Side chain choices for an antibody against a DUF5678 protein

The target is a DUF5678 domain-containing protein from the Patescibacteria group. Its site combines helices with a stretch of loop and mixes charged and hydrophobic side chains.

Target sequence: MTKYKKYFQEMRGANQEAFKQFRKIHDLFATDRVRYQDDFNREGQKIMEIIQEWEKRLCSRMEGGKNSVYSANLSEKFRNEIRSEFPKIDLVGVRLTFAA

Starting antibody Fv: VH: QVQLVQSGAEVKKPGSSVKVSCKASGYTFMEQSTSWVRQAPGQGLEYLGYIAYFDGDTNYNEKFKGRVTITADKSTSTAYMELSSLRSEDTAVYYCARPSRFSWIPNDIAVWGQGTMVTVSS VL: DVVMTQSPLSLPVTLGQPASISCRSSQSLVDSNGNTMLNWFQQRPGQSPRRLIYKLSNRDSGVPDRFSGSGSGTDFTLKISRVEAEDVGVYYCMQNLYLNPTFGQGTKLEIK

Co-folded model of the target and the binder:
């Protein structure tokens, strides 16, 4: 198991209820974007706040105070673990145009 | 750092199809989207759609739905846009574009290809 | 679709003077996180567009600090503090709050 997959699992473990709720709405949003858009964005914002906090910790922990290039590479790998689990995560905050 | 290199100019007859390629040069992050935008001569910019490489999800501007198909080949870092049933008003420069490297936003447009001129004339 | 309206459509400016380009959206561009999803692009003659500003006011890498973006939820401004010859081109605003991004008509900046 890679360190980034393990770190992702630690984040999920420390925030189980939030990720459980987001998993549910994420999967529903994937089937019906219009119906679940508001719930998806609401629960998704909570998840994005958690992800940002943990990403900042990851960069500080792994680099020992180094900057830029190392932080970008760590962030990329961490984000890829998240996208593997939540393919629609990038749509959080994006509004769909209603056909009504 | 990342460059998008598009296929060459094309001249097409009405009713035919065109397929434009967009290869990412120096591209190491394959889980971001590729967008397509066109510009008719002397006109503004018009969004066609995107493909999200990670899950192959596509989104098309409703104006072009049914005529546009966006695909990708991860092994060659290349996206494709195919426009069918061409008309003279489809004459335009077609651009591919992608998010900045670390953007979370699939319809973000930060890096542009050089453009591909498609001319539709009888 | 969100309609993006730019003014002026043509903007002649004297070298070294400020320039200001307005963009209005038919709907608020503020997302659920408080970000304003408004972008500015520059297209120099014969070139592809280049991003200048994202999320209302953030300059992209390599963009000179004479460019700045500001605005509210529906009214936006790109400012160039001192116009240089290399600034000639067409400027576009774009919203990407909604899944289908939309562009303004463009503002052609010319040197008098």
């Amino acid at each position: 198991m890679t360190k980034y997959k393990k770190y992702f699992q630690e984040m999920r473990g420390a925030n189980q209820e939030a990720f459980k709720q987001f998993r549910k709405i994420h999967d529903l949003f994937a089937t019906d974007r219009v119906r679940y858009q508001d719930d998806f964005n609401r629960e998704g914002q909570k998840i994005m706040e958690i992800i940002q906090e943990w990403e900042k910790r990851l960069c500080s922990r792994m680099e020992g105070g180094k900057n830029s290039v190392y932080s970008a590479n760590l962030s990329e790998k961490f984000r890829n673990e998240i996208r593997s689990e939540f393919p629609k995560i990038d749509l959080v905050g994006v509004r769909l145009t209603f056909a009504a | 750092q990342v460059q998008l290199v598009q296929s060459g100019a094309e001249v097409k007859k009405p009713g035919s199809s065109v397929k434009v390629s967009c290869k990412a040069s120096g591209y190491t992050f394959m889980e971001q989207s590729t967008s397509w935008v066109r510009q008719a001569p002397g006109q503004g910019l018009e969004y066609l759609g995107y493909i999200a490489y990670f899950d192959g999800d596509t989104n098309y501007n409703e104006k072009f739905k049914g005529r546009v198909t966006i695909t990708a080949d991860k092994s060659t870092s290349t996206a494709y846009m195919e426009l069918s049933s061409l008309r003279s008003e489809d004459t335009a420069v077609y651009y591919c574009a992608r998010p900045s490297r670390f953007s979370w936003i699939p319809n973000d447009i930060a890096v542009w290809g050089q453009g591909t001129m498609v001319t539709v004339s009888s | 679709d969100v309609v993006m309206t730019q003014s002026p459509l043509s903007l002649p400016v004297t070298l070294g003077q400020p320039a200001s380009i307005s963009c209005r959206s038919s709907q608020s561009l503020v997302d659920s996180n408080g970000n304003t999803m408004l972008n500015w692009f520059q297209q120099r003659p014969g070139q592809s567009p280049r991003r200048l500003i994202y999320k209302l006011s953030n300059r992209d890498s390599g963009v000179p600090d004479r460019f700045s973006g500001s605005g509210s939820g529906t009214d936006f401004t790109l400012k160039i503090s001192r116009v240089e010859a290399e600034d000639v081109g067409v400027y576009y605003c774009m919203q990407n709050l909604y899944l289908n991004p939309t562009f303004g008509q463009g503002t052609k900046l010319e040197i008098k």

All structures and binding outcomes here are computed, and none has been measured. Binder residues carry the label VH or VL and are numbered sequentially along each chain, without an antibody numbering scheme. Each mutant is built from and compared with the reference, the best design so far, beginning with this Fv.

1. Is W to F at position 104 of VH better, worse or a tie? Prediction: worse. The tryptophan, in CDR-H3, rests against target M48, R79, I82, R83 and I89. The mutant cannot be placed reliably, so it is only an inference that the smaller ring fills this space less well.

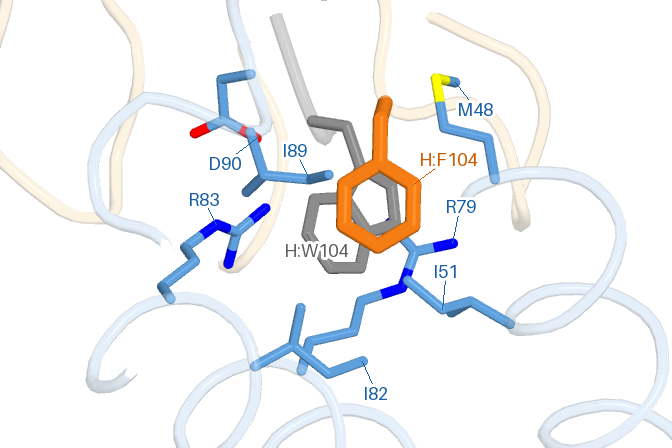
VH W to F at position 104, with the old side chain gray, the new one orange, and target residues including M48, R79 and I89 blue. Each close-up shows one of several predicted models, with close polar atoms joined by dashes; the text goes by what most predictions agree on, which may be fewer bonds.

2. What effect should E to Q at position 31 of VH have on binding? Prediction: essentially none. The CDR-H1 glutamate grazes target N80 and R83, while glutamine hydrogen bonds to both and lies against target E76. The added contacts bring no clear advantage, and glutamate stays.

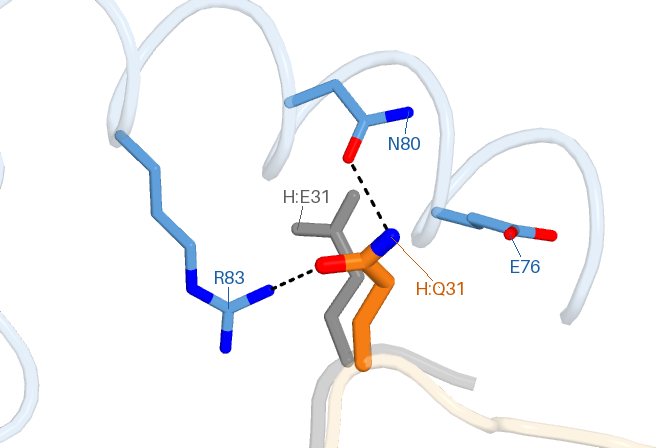
VH E to Q at position 31 near target E76, N80 and R83, with the old binder laid onto the new pose.

3. Does F to E at position 54 of VH help or hurt? Prediction: it hurts. The CDR-H2 ring covers target R83, S84 and P87, and the mutant has no dependable pose. A flexible acid may be a poor substitute for a ring, even beside an arginine.

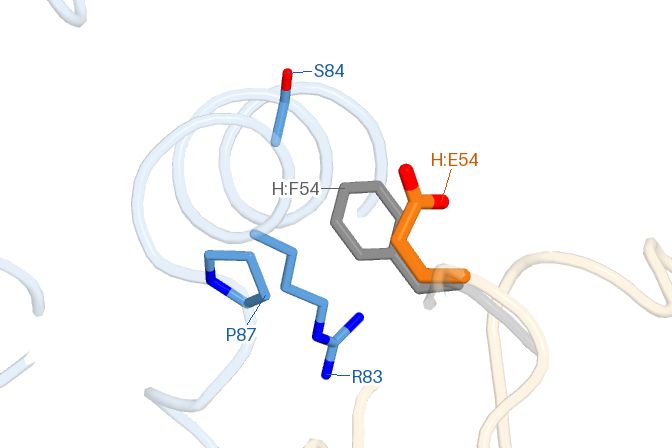
VH F to E at position 54 near target R83, S84 and P87, with the mutant laid onto the earlier pose.

4. Does D to H at position 31 of VL improve binding, or is it a liability? Prediction: neither. In CDR-L1, histidine settles against target G93, which aspartate only brushes. This small contact seems to matter little, and the reference stands.

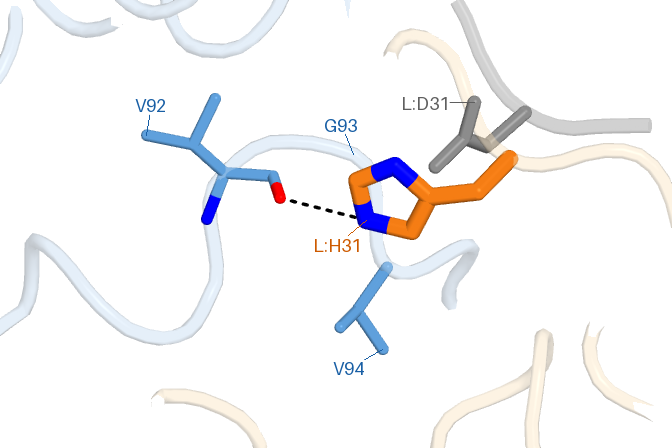
VL D to H at position 31 beside target V92, G93 and V94.

5. How would you rate F to H at position 54 of VH: better, worse or tied? Prediction: far better. Histidine keeps the packing against target R83 and P87, gives up target S84, and hydrogen bonds to the backbone of target P87. A ring that also offers a polar nitrogen may suit this spot better than either phenylalanine or glutamate. This mutant becomes the reference.

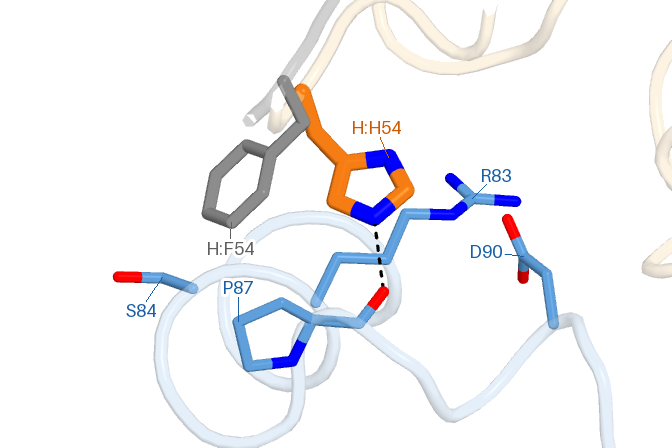
VH F to H at position 54 with target R83, S84, P87 and D90.

6. What do you expect from W to Y at position 104 of VH? Prediction: much weaker binding. Tryptophan's seat among the target's hydrophobic and arginine side chains gives way to an uncertain pose. As with phenylalanine, a single aromatic ring appears insufficient.

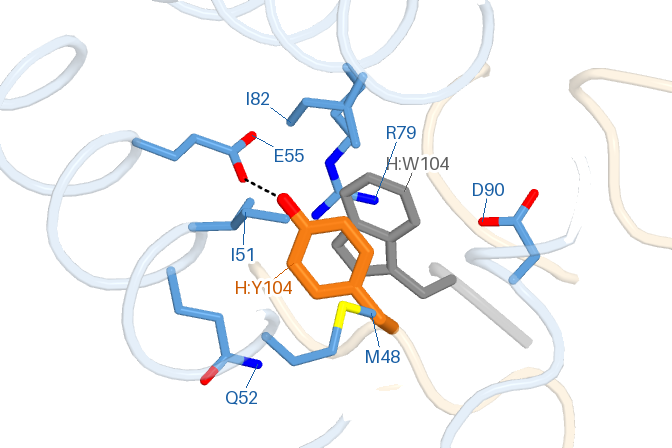
VH W to Y at position 104 near target M48, I51, R79 and I82.

7. Does W to Q at position 104 of VH help or hurt? Prediction: it hurts. Of tryptophan's partners, glutamine retains only target R79, and VH F102 loses its backbone hydrogen bond to that residue. The smaller, polar side chain probably leaves the hydrophobic pocket underfilled.

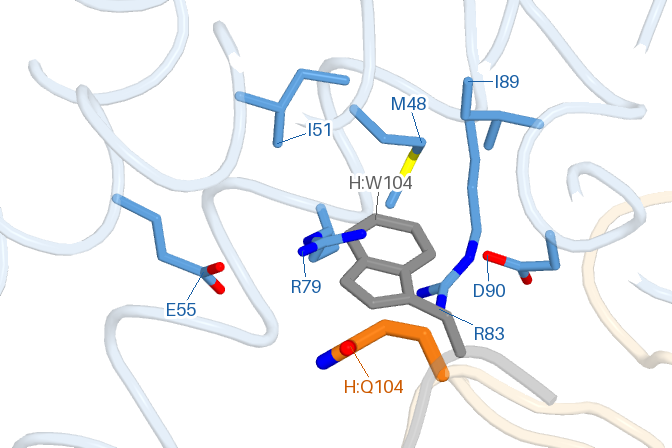
VH W to Q at position 104 near target M48, R79, R83 and I89.

8. Is P to I at position 106 of VH an improvement or a liability? Prediction: an improvement. The CDR-H3 proline leans on target D90. Isoleucine packs against both target D90 and L91 and forms a backbone-to-backbone hydrogen bond with the former, while VH S103 gains a backbone bond to target R83. Proline lacks a backbone NH, so supplying one may explain the gain. The replacement is carried forward.

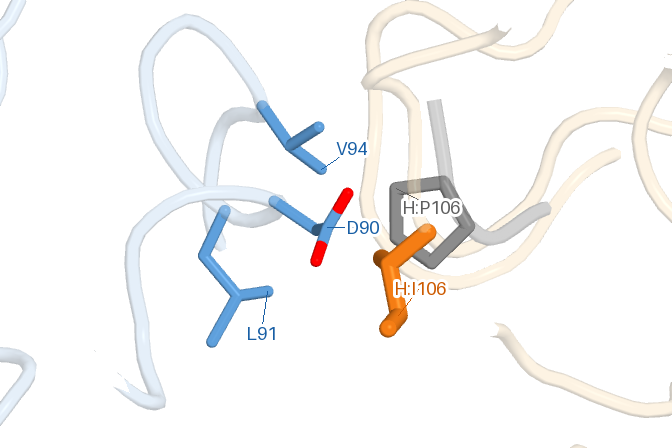
VH P to I at position 106 with target D90, L91 and V94.

9. Is S to K at position 103 of VH better, worse or a tie? Prediction: worse. This CDR-H3 serine bonds through its backbone to target R83, whereas lysine only skims target R79 and R83. A long, positive side chain is plausibly unwelcome beside these arginines.

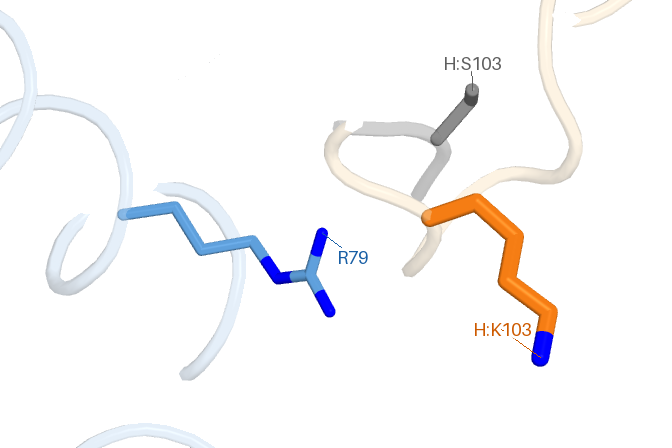
VH S to K at position 103 beside target R79.

10. How should Y to E at position 98 of VL affect binding? Prediction: hardly at all. Both side chains lie against target R95 from CDR-L3. Glutamate also reaches target T97, while VH H54 loses its packing against target P87. These changes may offset each other, and tyrosine stays.

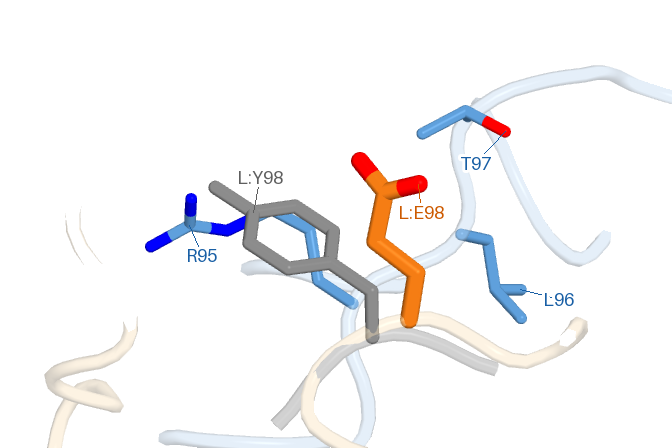
VL Y to E at position 98 with target R95, L96 and T97.

11. Does F to G at position 102 of VH help or hurt? Prediction: it hurts. Glycine keeps the backbone hydrogen bond to target R79 but loses the ring's packing against target A72, E76 and R79. The backbone bond of VH S103 moves from target R83 to R79, VH W104 leaves target R83, and VH I106 leaves target L91. The ring may therefore help position much of CDR-H3.

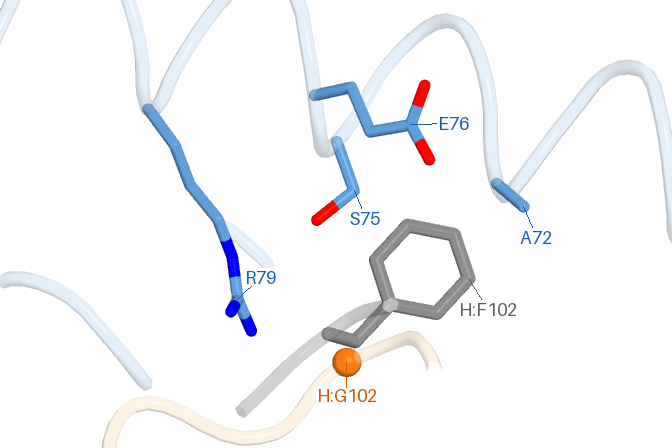
VH F to G at position 102 with target A72, S75, E76 and R79.

12. Does Q to Y at position 32 of VH improve binding, or is it a liability? Prediction: a liability. The CDR-H1 glutamine makes only glancing contact with target R83, as tyrosine does with target E76. These contacts do not explain the result.

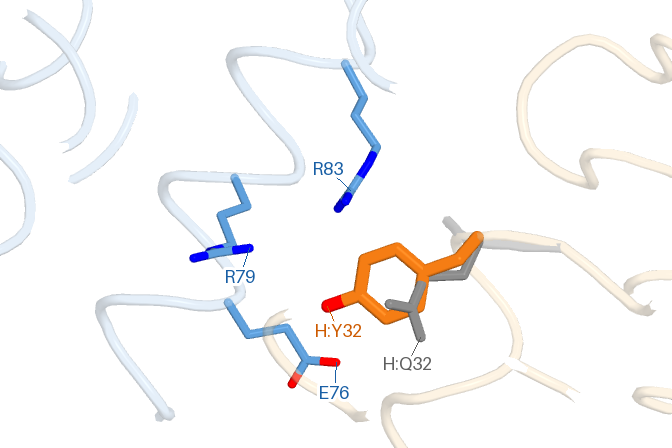
VH Q to Y at position 32 near target E76, R79 and R83.

13. With VH I106 now in place, is W to Q at position 104 of VH better, worse or a tie? Prediction: far worse. Tryptophan here contacts target M48, I51, R79, I82, R83 and I89, of which glutamine keeps only M48. The pose shifts: VL N33 gains a hydrogen bond to the backbone of target N41, but VH E31 leaves target N80, and VH H54 and VH D55 stop packing against target P87. The tryptophan seems to anchor the wider interface.

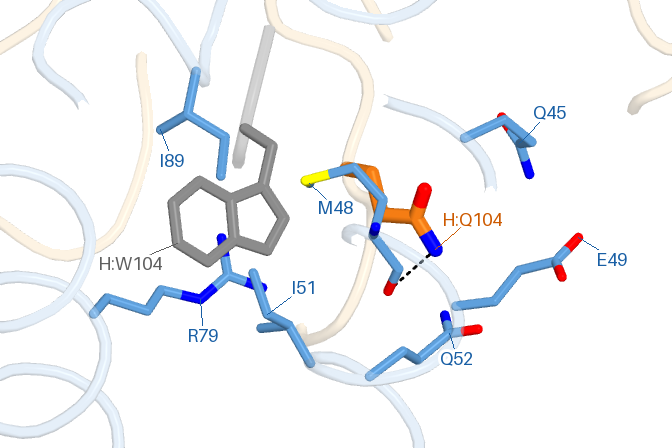
VH W to Q at position 104 near target Q45, M48, I51 and R79.

14. What is the likely effect of Y to K at position 27 of VH? Prediction: weaker binding. The CDR-H1 tyrosine rests on target E76, while lysine scarcely reaches target V69 and A72. The binder moves, bringing VH E31 against the like-charged target E76 and losing both packing at target P87 and the salt bridge from VH D57 to target R33. Any of these could contribute.

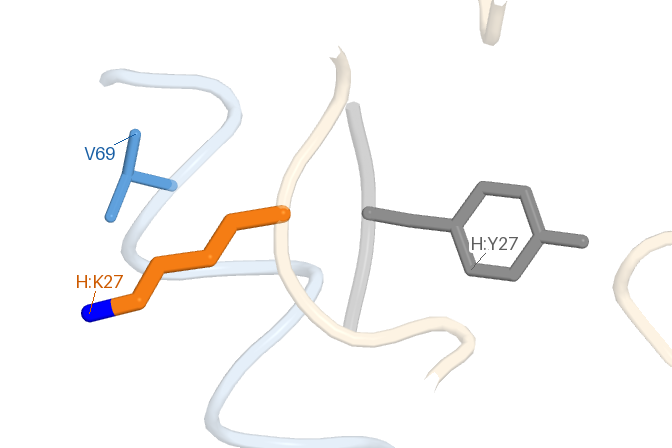
VH Y to K at position 27 near target V69, with the old binder laid onto the new pose.

15. Does L to K at position 97 of VL help or hurt? Prediction: it hurts. Either CDR-L3 residue packs against target R95 and pairs with its backbone, so local contacts offer no explanation. The cost may be indirect, since VH E31, VH D55 and VH S103 lose contacts with target N80, P87 and R83, respectively.

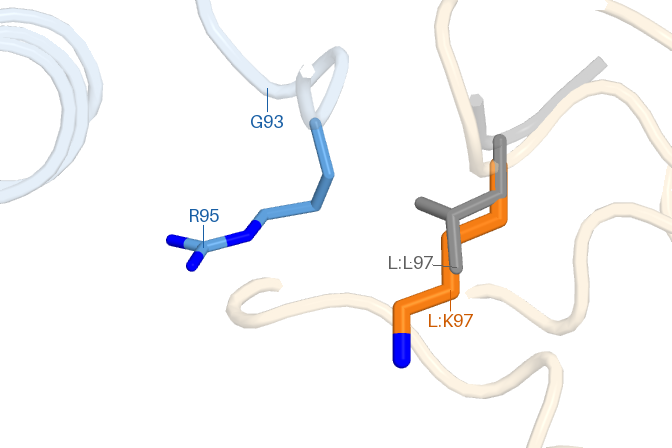
VL L to K at position 97 beside target G93 and R95.

16. Is D to N at position 55 of VH an improvement or a liability? Prediction: neither. The CDR-H2 aspartate touches target P87 and forms a salt bridge with target K88, whereas asparagine holds no stable contact. In a shifted pose, VH E31 trades target N80 for E76 and R79, VH H54 trades packing at target P87 for a hydrogen bond to target D90, and VH D57 loses its bridge to target R33. Gains may balance losses, and aspartate stays.

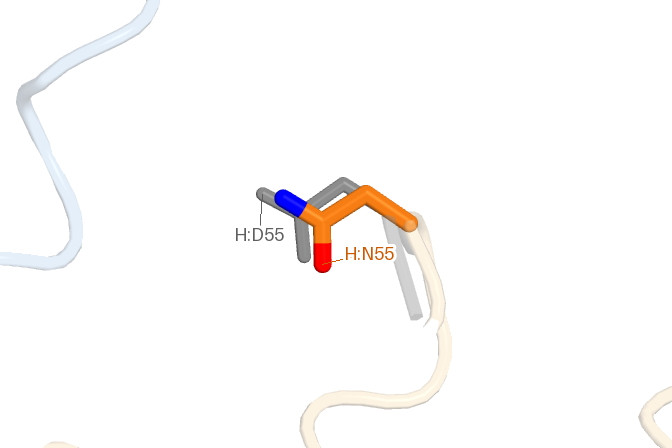
VH D to N at position 55, with the old binder laid onto the new pose and no target residue close enough to draw.

17. How would you rate W to D at position 104 of VH: better, worse or tied? Prediction: far worse. Aspartate forms a salt bridge with target R79 but keeps tryptophan's packing only at target M48. VH F102 loses its hold on target R79, and VH S103 its backbone bond to target R83. A charge pair apparently cannot replace the large ring system.

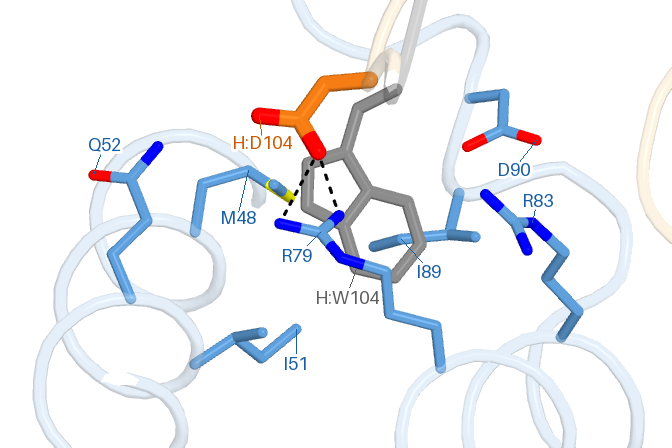
VH W to D at position 104 near target M48, R79, R83 and I89.

18. What do you expect from I to R at position 105 of VH? Prediction: stronger binding. The CDR-H3 isoleucine only grazes target D90 and V94. Arginine lies against target V94 and hydrogen bonds to the backbone of target G93, while VH Q32 gains packing against target R83. Arginine's reach and hydrogen bond donors probably suit this target loop. The mutant becomes the reference.

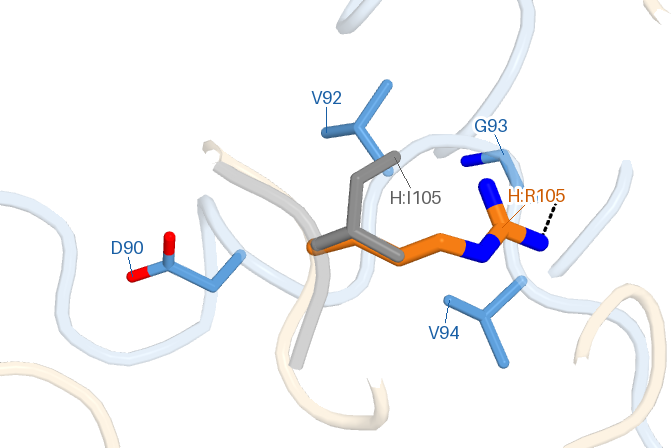
VH I to R at position 105 with target D90, V92, G93 and V94.

The best design carries three VH replacements: F to H at position 54, I to R at position 105 and P to I at position 106. It is predicted to bind far better than the start, and its interface is modelled with confidence.

Final sequence: VH: QVQLVQSGAEVKKPGSSVKVSCKASGYTFMEQSTSWVRQAPGQGLEYLGYIAYHDGDTNYNEKFKGRVTITADKSTSTAYMELSSLRSEDTAVYYCARPSRFSWRINDIAVWGQGTMVTVSS VL: DVVMTQSPLSLPVTLGQPASISCRSSQSLVDSNGNTMLNWFQQRPGQSPRRLIYKLSNRDSGVPDRFSGSGSGTDFTLKISRVEAEDVGVYYCMQNLYLNPTFGQGTKLEIK

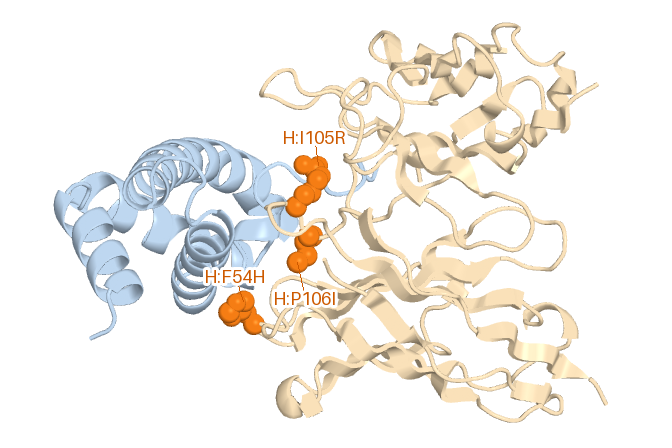
The final complex, with the target pale blue, the binder pale orange and the side chains that differ from the start as orange spheres.

What does this target want from a binder? The predictions favor a CDR-H3 built around VH W104, which fills the pocket between target M48, I51, R79, I82, R83 and I89. Around it they favor a ring at VH 102, serine over lysine at VH 103, a long hydrogen bond donor at VH 105, and a hydrophobic residue with a backbone NH at VH 106. At VH 54 they prefer histidine's polar ring, although the final model shows only its packing against target R83.

In that model, VH D55 and VH D57 pair with target K88, VH D57 also with target R33, and VH R101 with target E76, while VL L97 and VL L99 bond to the backbone of target R95. VH 31, VH 55, VL 31 and VL 98 tolerate the replacements tried. The predictions disfavor shrinking VH W104, glycine at VH 102, glutamate at VH 54, tyrosine at VH 32, and lysine at VH 27, VH 103 or VL 97.